A lone glutamate juts from a loop at the edge of this binding site, beside a hydrophobic patch otherwise bordered by arginines. The target is the CheY-like receiver domain of a response regulator from Desulfocurvibacter africanus.

Target sequence: MPISVLVLDSEKVFQTSVARKLRLHDIRVLTRPGFEGLKPILESLRFDALLLDAALLRASLDPLRAVLAAHPAMAVILTASSEDAAVVRQTSALVAECLVKPIHPDTLLASVERHAGEKPECAD

Starting minibinder, 68 residues: SEEEVEKIAEEIAKLVVGGPEAEDLIIAIIAAIMFVFGIDDEKLLERLERKAKKKLKKLKKKRKLKKQ

Structure prediction before any mutation:
């Protein structure tokens, strides 16, 4: 089955670029600008990874904690600008990886494939 | 086509209008359909979402007037 990724990022240019790159590598992608409507999406669709912009967590980490509690098998990969160093520090134990913008498309693809395509311990 | 978009938006709004958190369900239904069918058109998704929310507001107004 192909890898499936949910991308949460409010910047449409970044969101579109990421989705295009991942789809070229046979990865199914859904993009959303934020957490609105996400609970029923995650209840009806299964994703191997969540690619999450740290800017969406500036007000609170509660949405991330809720997602992880409800969907513990989904890997969260955080993307962050230097402005979000505090969010990065606060989430370091919760996320699978943090990528600091600007992110080369190949680095992003490798992170997704590392955490979503190969479940831990099964690949060895 | 634009006619098909309007019709789909109306049907989604009708489906959810009587229930709780209808706007969240609009978002989820449209996203799920497009994801399952492999529709990658983000502009189409935004159009459908916007139109369905607009039609939902119209239907809620009609239902409120009928109950009076």
């Amino acid at each position: 089955m192909p890898i499936s990724v949910l991308v949460l990022d409010s910047e449409k240019v970044f969101q579109t670029s990421v989705a295009r790159k991942l789809r070229l590598h046979d990865i199914r992608v859904l993009t959303r600008p934020g957490f609105e409507g996400l609970k029923p999406i995650l209840e009806s669709l299964r994703f191997d990874a969540l690619l999450l912009d740290a800017a969406l967590l500036r007000a609170s980490l509660d949405p991330l904690r809720a997602v992880l509690a409800a969907h513990p098998a989904m890997a969260v990969i955080l993307t962050a600008s230097s402005e979000d160093a505090a969010v990065v520090r606060q989430t370091s134990a919760l996320v699978a990886e943090c990528l600091v913008k600007p992110i080369h498309p190949d680095t992003l693809l490798a992170s997704v494939e590392r955490h979503a395509g190969e479940k831990p311990e099964c690949a060895d | 086509s634009e006619e098909e978009v309007e019709k789909i938006a109306e049907e989604i709004a009708k489906l959810v209008v009587g229930g709780p958190e209808a706007e969240d369900l609009i978002i989820a239904i449209i996203a799920a359909i497009m994801f399952v069918f492999g529709i990658d058109d983000e502009k189409l998704l935004e159009r459908l979402e916007r139109k369905a929310k607009k039609k939902l507001k119209k239907l809620k107004k009609k239902r409120k007037l009928k109950k009076q």

All structures and binding changes here come from computation, with nothing measured at the bench.

The binder's second helix lays I27, A28, A31, A32 and F35 across the target, from that glutamate, E36, to the strand bearing R28. Its third helix and the preceding loop supply salt bridges. Each design is made from, and compared with, the best so far, called the baseline.

What happens with I26→V and L45→A in the binder?

Prediction: The design comes out ahead and becomes the baseline. Position 26 has no lasting contact either way, and trimming L45 removes only a graze with target R32. Binder E23 also stops sitting close to target E36, which may ease repulsion.

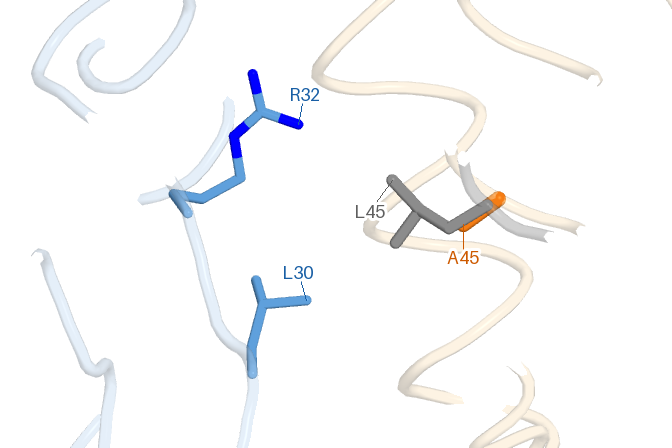
L45→A near target L30 and R32, with the old side chain gray, the new one orange and target residues blue. Throughout, dashed lines are the polar contacts of just the one model drawn; the description keeps to bonds found in a majority of the models.

How do V36→W and E46→D fare?

Prediction: They fall far behind, and the binder cannot be placed reliably. V36 brushes target R28 and L45, while E46 forms a salt bridge with target K12. Tryptophan may be too bulky, or aspartate too short.

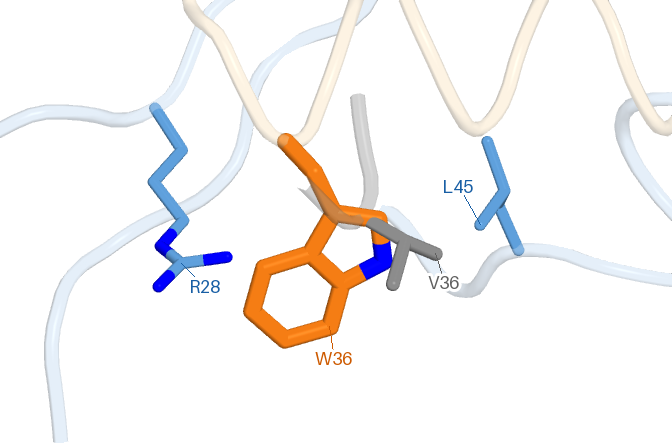
V36→W beside target R28 and L45.

What about A32→I with K62→E?

Prediction: This design is expected to bind more tightly, and both mutations are kept. Alanine rests only on target L45, whereas isoleucine also reaches I41 and S44, although binder A28 loses I41. With position 62 off the interface, fuller packing at 32 is the likelier cause.

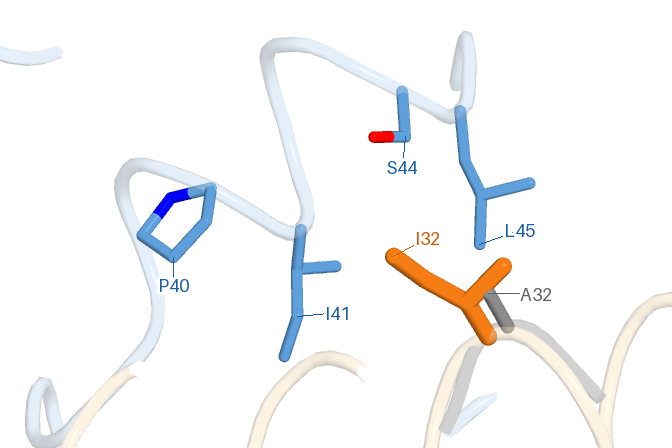
A32→I among target P40, I41, S44 and L45.

Where do A28→V and D40→S leave the binder?

Prediction: Far behind the baseline. Valine adds target I41 to alanine's contact with P40, but binder L25 loses P40 and binder I32 loses I41, suggesting a displaced helix. Serine still lies against target R23 but cannot keep aspartate's salt bridge.

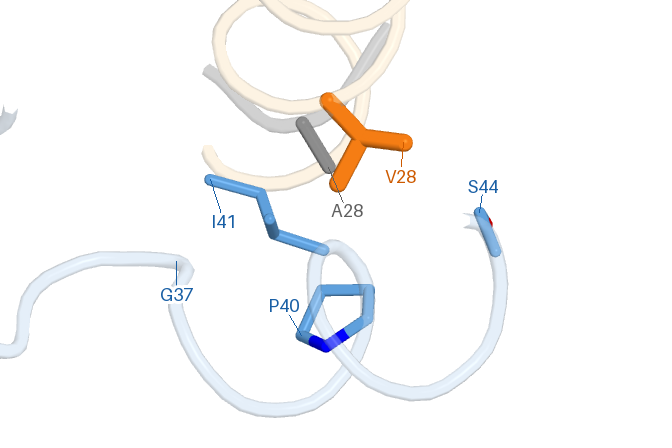
A28→V facing target G37, P40, I41 and S44.

What follows from A28→S, V36→N, D40→E and E42→R?

Prediction: Modelled binding is much weaker. Position 36 keeps its light contacts, and position 40 its bridge to target R23. Serine brings a hydroxyl against nonpolar target P40 and I41, while position 42 goes from grazing target T16 and T31 to holding a positive charge near K12. Either mismatch could be costly.

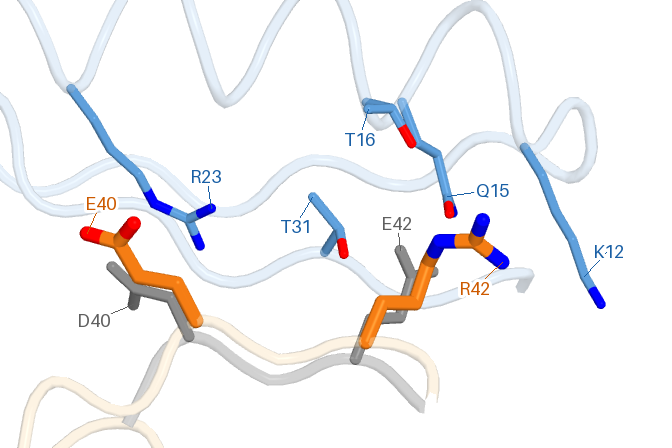
E42→R and D40→E with target K12, Q15, T16, R23 and T31.

How does the site respond to I27→R and A28→Y?

Prediction: The design trails by a wide margin, with no dependable binding arrangement. In the baseline, I27 lies on target E36 and G37, and A28 on P40. Glycine and proline let a helix approach closely, probably leaving little room for such large replacements.

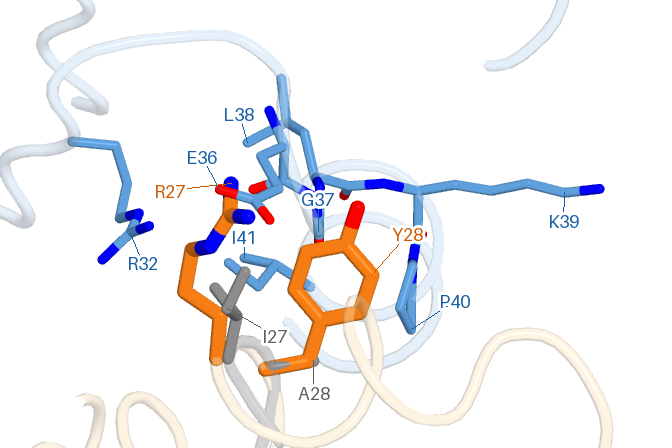
A28→Y and I27→R, laid onto the baseline's pose near target E36, G37, P40 and I41.

What do F35→W and E42→V do?

Prediction: The result is about level, so the baseline stays. Tryptophan keeps phenylalanine's backbone hydrogen bond to target R28 and its packing against R28, V29, L30, L45 and F47. It adds target S4, perhaps offset by binder A31 losing L30 and binder I32 losing I41. Valine retains only the faint contact with target T31.

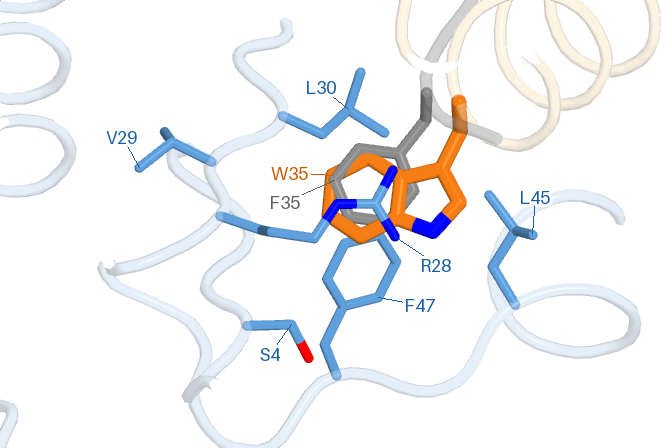
F35→W against target S4, R28, V29, L30, L45 and F47.

And I27→D together with F35→H?

Prediction: The pair comes out far behind, and the binder's placement is uncertain. Aspartate would replace hydrophobic packing with a negative charge beside target E36. Histidine, smaller and more polar than phenylalanine, probably covers target L30, L45 and F47 less well.

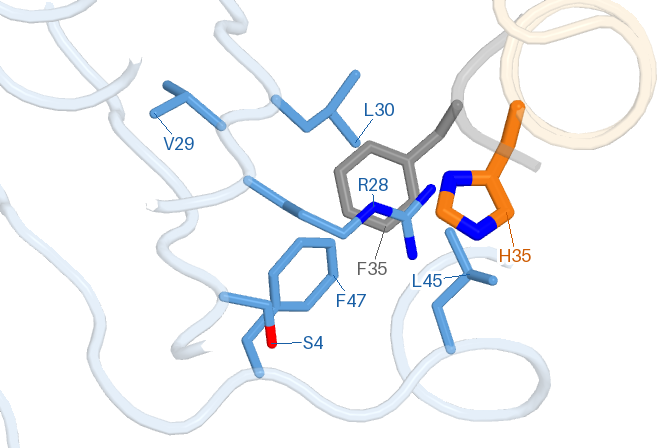
F35→H, laid onto the baseline's pose near target R28, L30, L45 and F47.

What comes of E3→K, E4→L, V36→T and F37→G?

Prediction: The design moves ahead, and all four mutations carry forward. Threonine skims target R28 and L45 just as valine does, and the other positions make no persistent contact before or after. Binder I32 even loses target I41, so the contacts do not explain the gain.

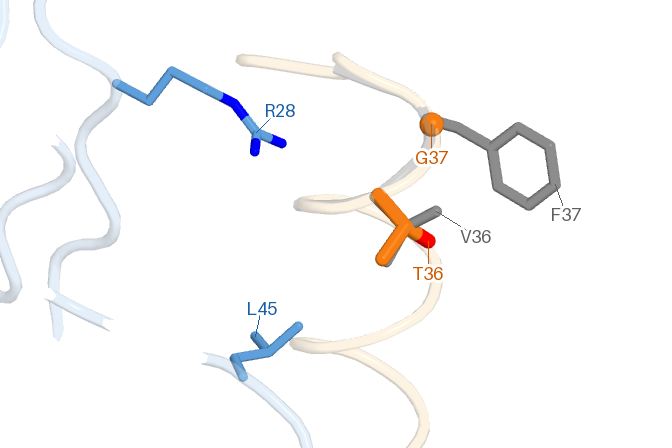
V36→T and F37→G near target R28 and L45.

How do E23→K and E42→D compare with this baseline?

Prediction: Computed binding is essentially unchanged, and neither is adopted. Lysine just reaches target E36, which E23 does not contact. By now binder E42 forms a salt bridge with target R23, and aspartate preserves it.

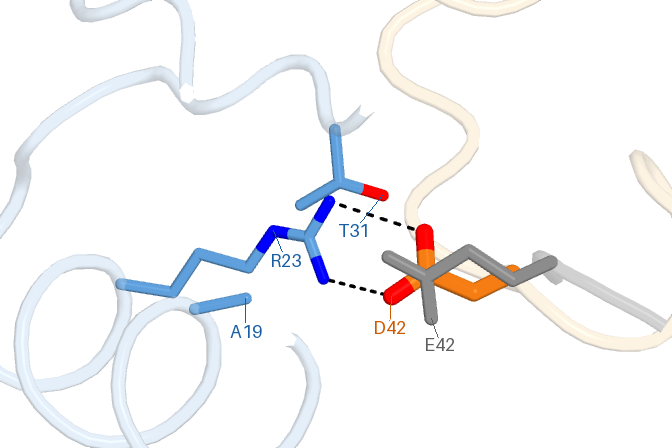
E42→D beside target A19, R23 and T31.

What if D24→I, A28→N, A31→K and F35→W arrive together?

Prediction: Much weaker binding is expected, with no trustworthy pose. D24 normally rests on target G37, and A31 tucks against L30 and I41. Since tryptophan at 35 is tolerated in an earlier design, suspicion falls on the others, especially a charge forced into the hydrophobic patch at 31 and a larger, polar residue at 28.

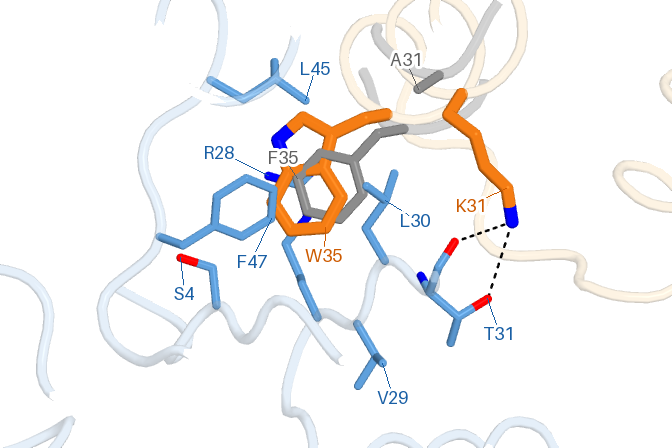
F35→W and A31→K with target R28, L30, T31, L45 and F47.

Where does a design with A28→K, F35→M, E42→L and E49→L land?

Prediction: It lands far behind, without a clear docking position. Lysine may crowd target P40, and methionine gives up the aromatic ring. The leucines cannot form the glutamates' salt bridges to target R23 and R32. These effects cannot be separated.

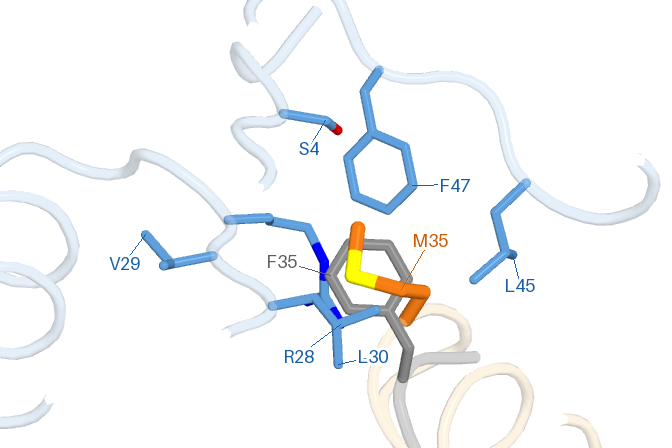
F35→M near target R28, V29, L30, L45 and F47.

What is the effect of D24→F, I27→E, A28→L and E49→Q?

Prediction: The binder is predicted to bind far more weakly, and its position is unresolved. Added bulk would meet target G37 and P40, glutamate at 27 could repel target E36, and glutamine lacks the charge that pairs with target R32.

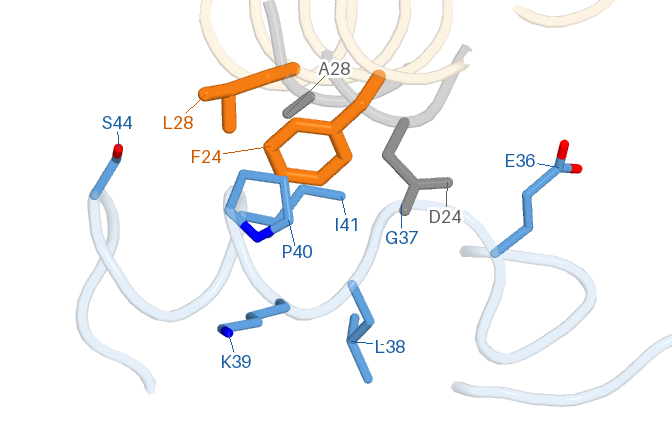
D24→F and A28→L, laid onto the baseline's pose by target E36, G37, P40 and I41.

How about D24→H with I32→R?

Prediction: It is roughly a tie, and the baseline stands. Histidine stays on target G37 while removing a negative charge near E36. Arginine only grazes target S44 and L45, where isoleucine packs. A gain and a loss may cancel, or neither may matter much.

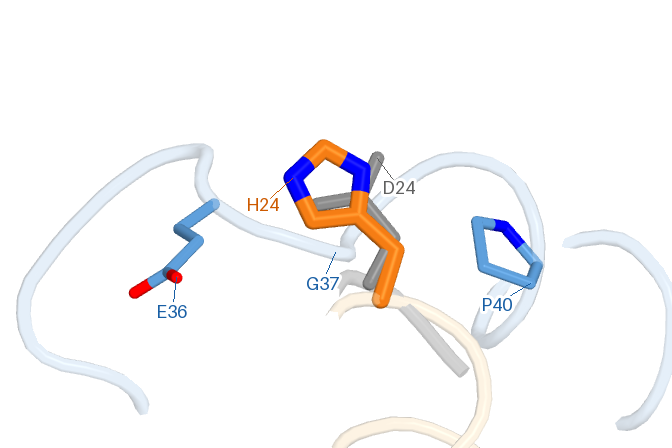
D24→H next to target E36, G37 and P40.

What do two asparagines, I27→N and K53→N, bring?

Prediction: They put the design far behind. Position 27 leaves target E36 and G37 for a slight touch on R32, and position 53 loses its salt bridge to E36. Target I41 also trades binder A31 for I32, so releasing the loop may shift the helix.

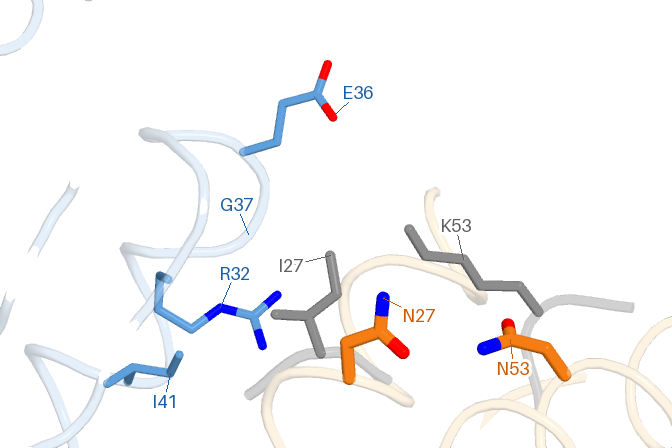
I27→N and K53→N with target R32, E36, G37 and I41.

How does the binder take D24→E and E49→A?

Prediction: Modelled binding weakens. The longer glutamate at 24 lies against target E36 as well as G37, while binder I27 loses G37. Alanine gives up the salt bridge to target R32. Either loss could outweigh binder I32's renewed contact with target I41.

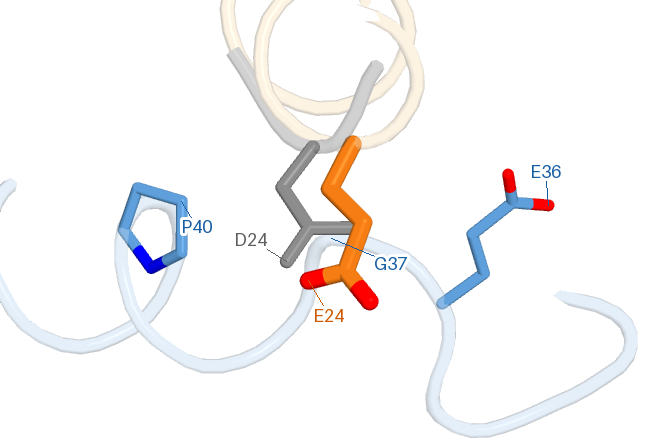
D24→E alongside target E36, G37 and P40.

What happens when side chains shrink, with A28→G and E46→N?

Prediction: The design comes out behind. Alanine's packing on target P40 fades to glancing contacts, and glycine also tends to destabilize helices. Asparagine merely brushes target K12, where glutamate forms a salt bridge.

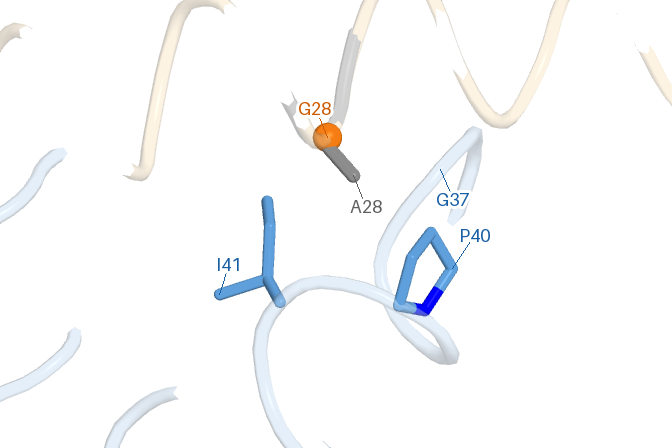
A28→G opposite target G37, P40 and I41.

What do E23→K, I30→V, M34→F and E42→D do in combination?

Prediction: The design is predicted to bind more tightly and becomes the baseline. K23 now forms a salt bridge with target E36, D42 keeps the bridge to R23, and binder E49 no longer sits near E36. Positions 30 and 34 have no stable target contact before or after. Yet E23→K and E42→D alone only tie, so one or both added mutations may help indirectly, perhaps by adjusting how the helix sits.

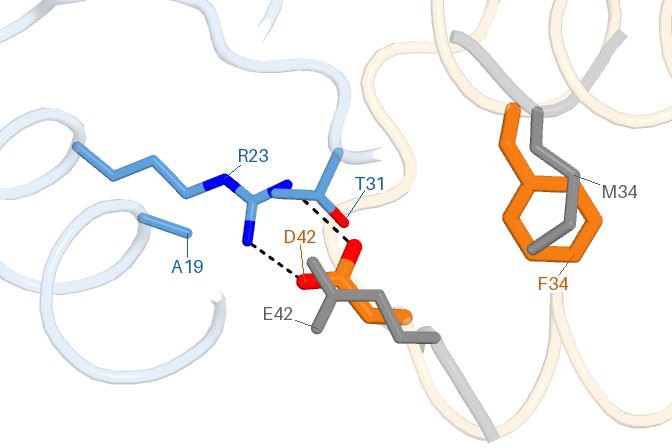
E42→D and M34→F with target A19, R23 and T31.

That design is the best overall, far ahead of the start in the prediction and with a confidently modelled interface.

Final sequence: SEKLVEKIAEEIAKLVVGGPEAKDLVIAIVAIIFFTGGIDDDKLAERLERKAKKKLKKLKKERKLKKQ

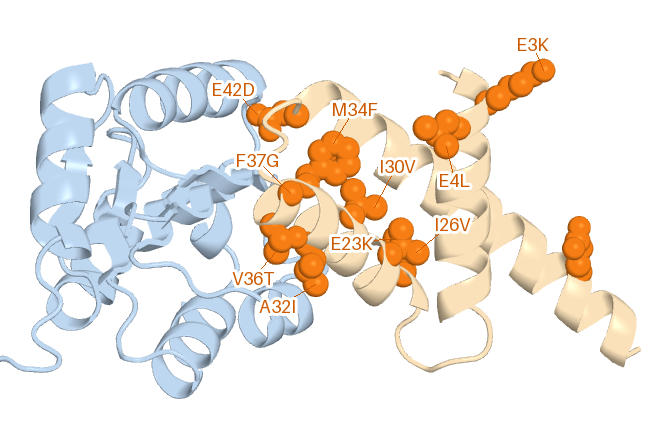
The final complex, with the target pale blue, the binder pale orange and side chains that differ from the start as orange spheres.

Because mutations come in groups, lessons about single positions are inferences. The predictions favor a binder helix with a nonpolar face: isoleucine at 27 over target E36 and G37, and alanines at 28 and 31 against P40, I41 and L30. Isoleucine suits position 32, though arginine is tolerated alongside D24→H. Position 35 appears to want a large aromatic ring over target L30, L45 and F47.

Around that face, they favor complementary charges: acids at binder 40 and 42 for target R23, at 46 for K12 and at 49 for R32, with lysines at 23 and 53 for E36. They argue against dropping the original salt bridges, placing polar residues at 27 or 31, and above all replacing A28, since every design that does so falls behind.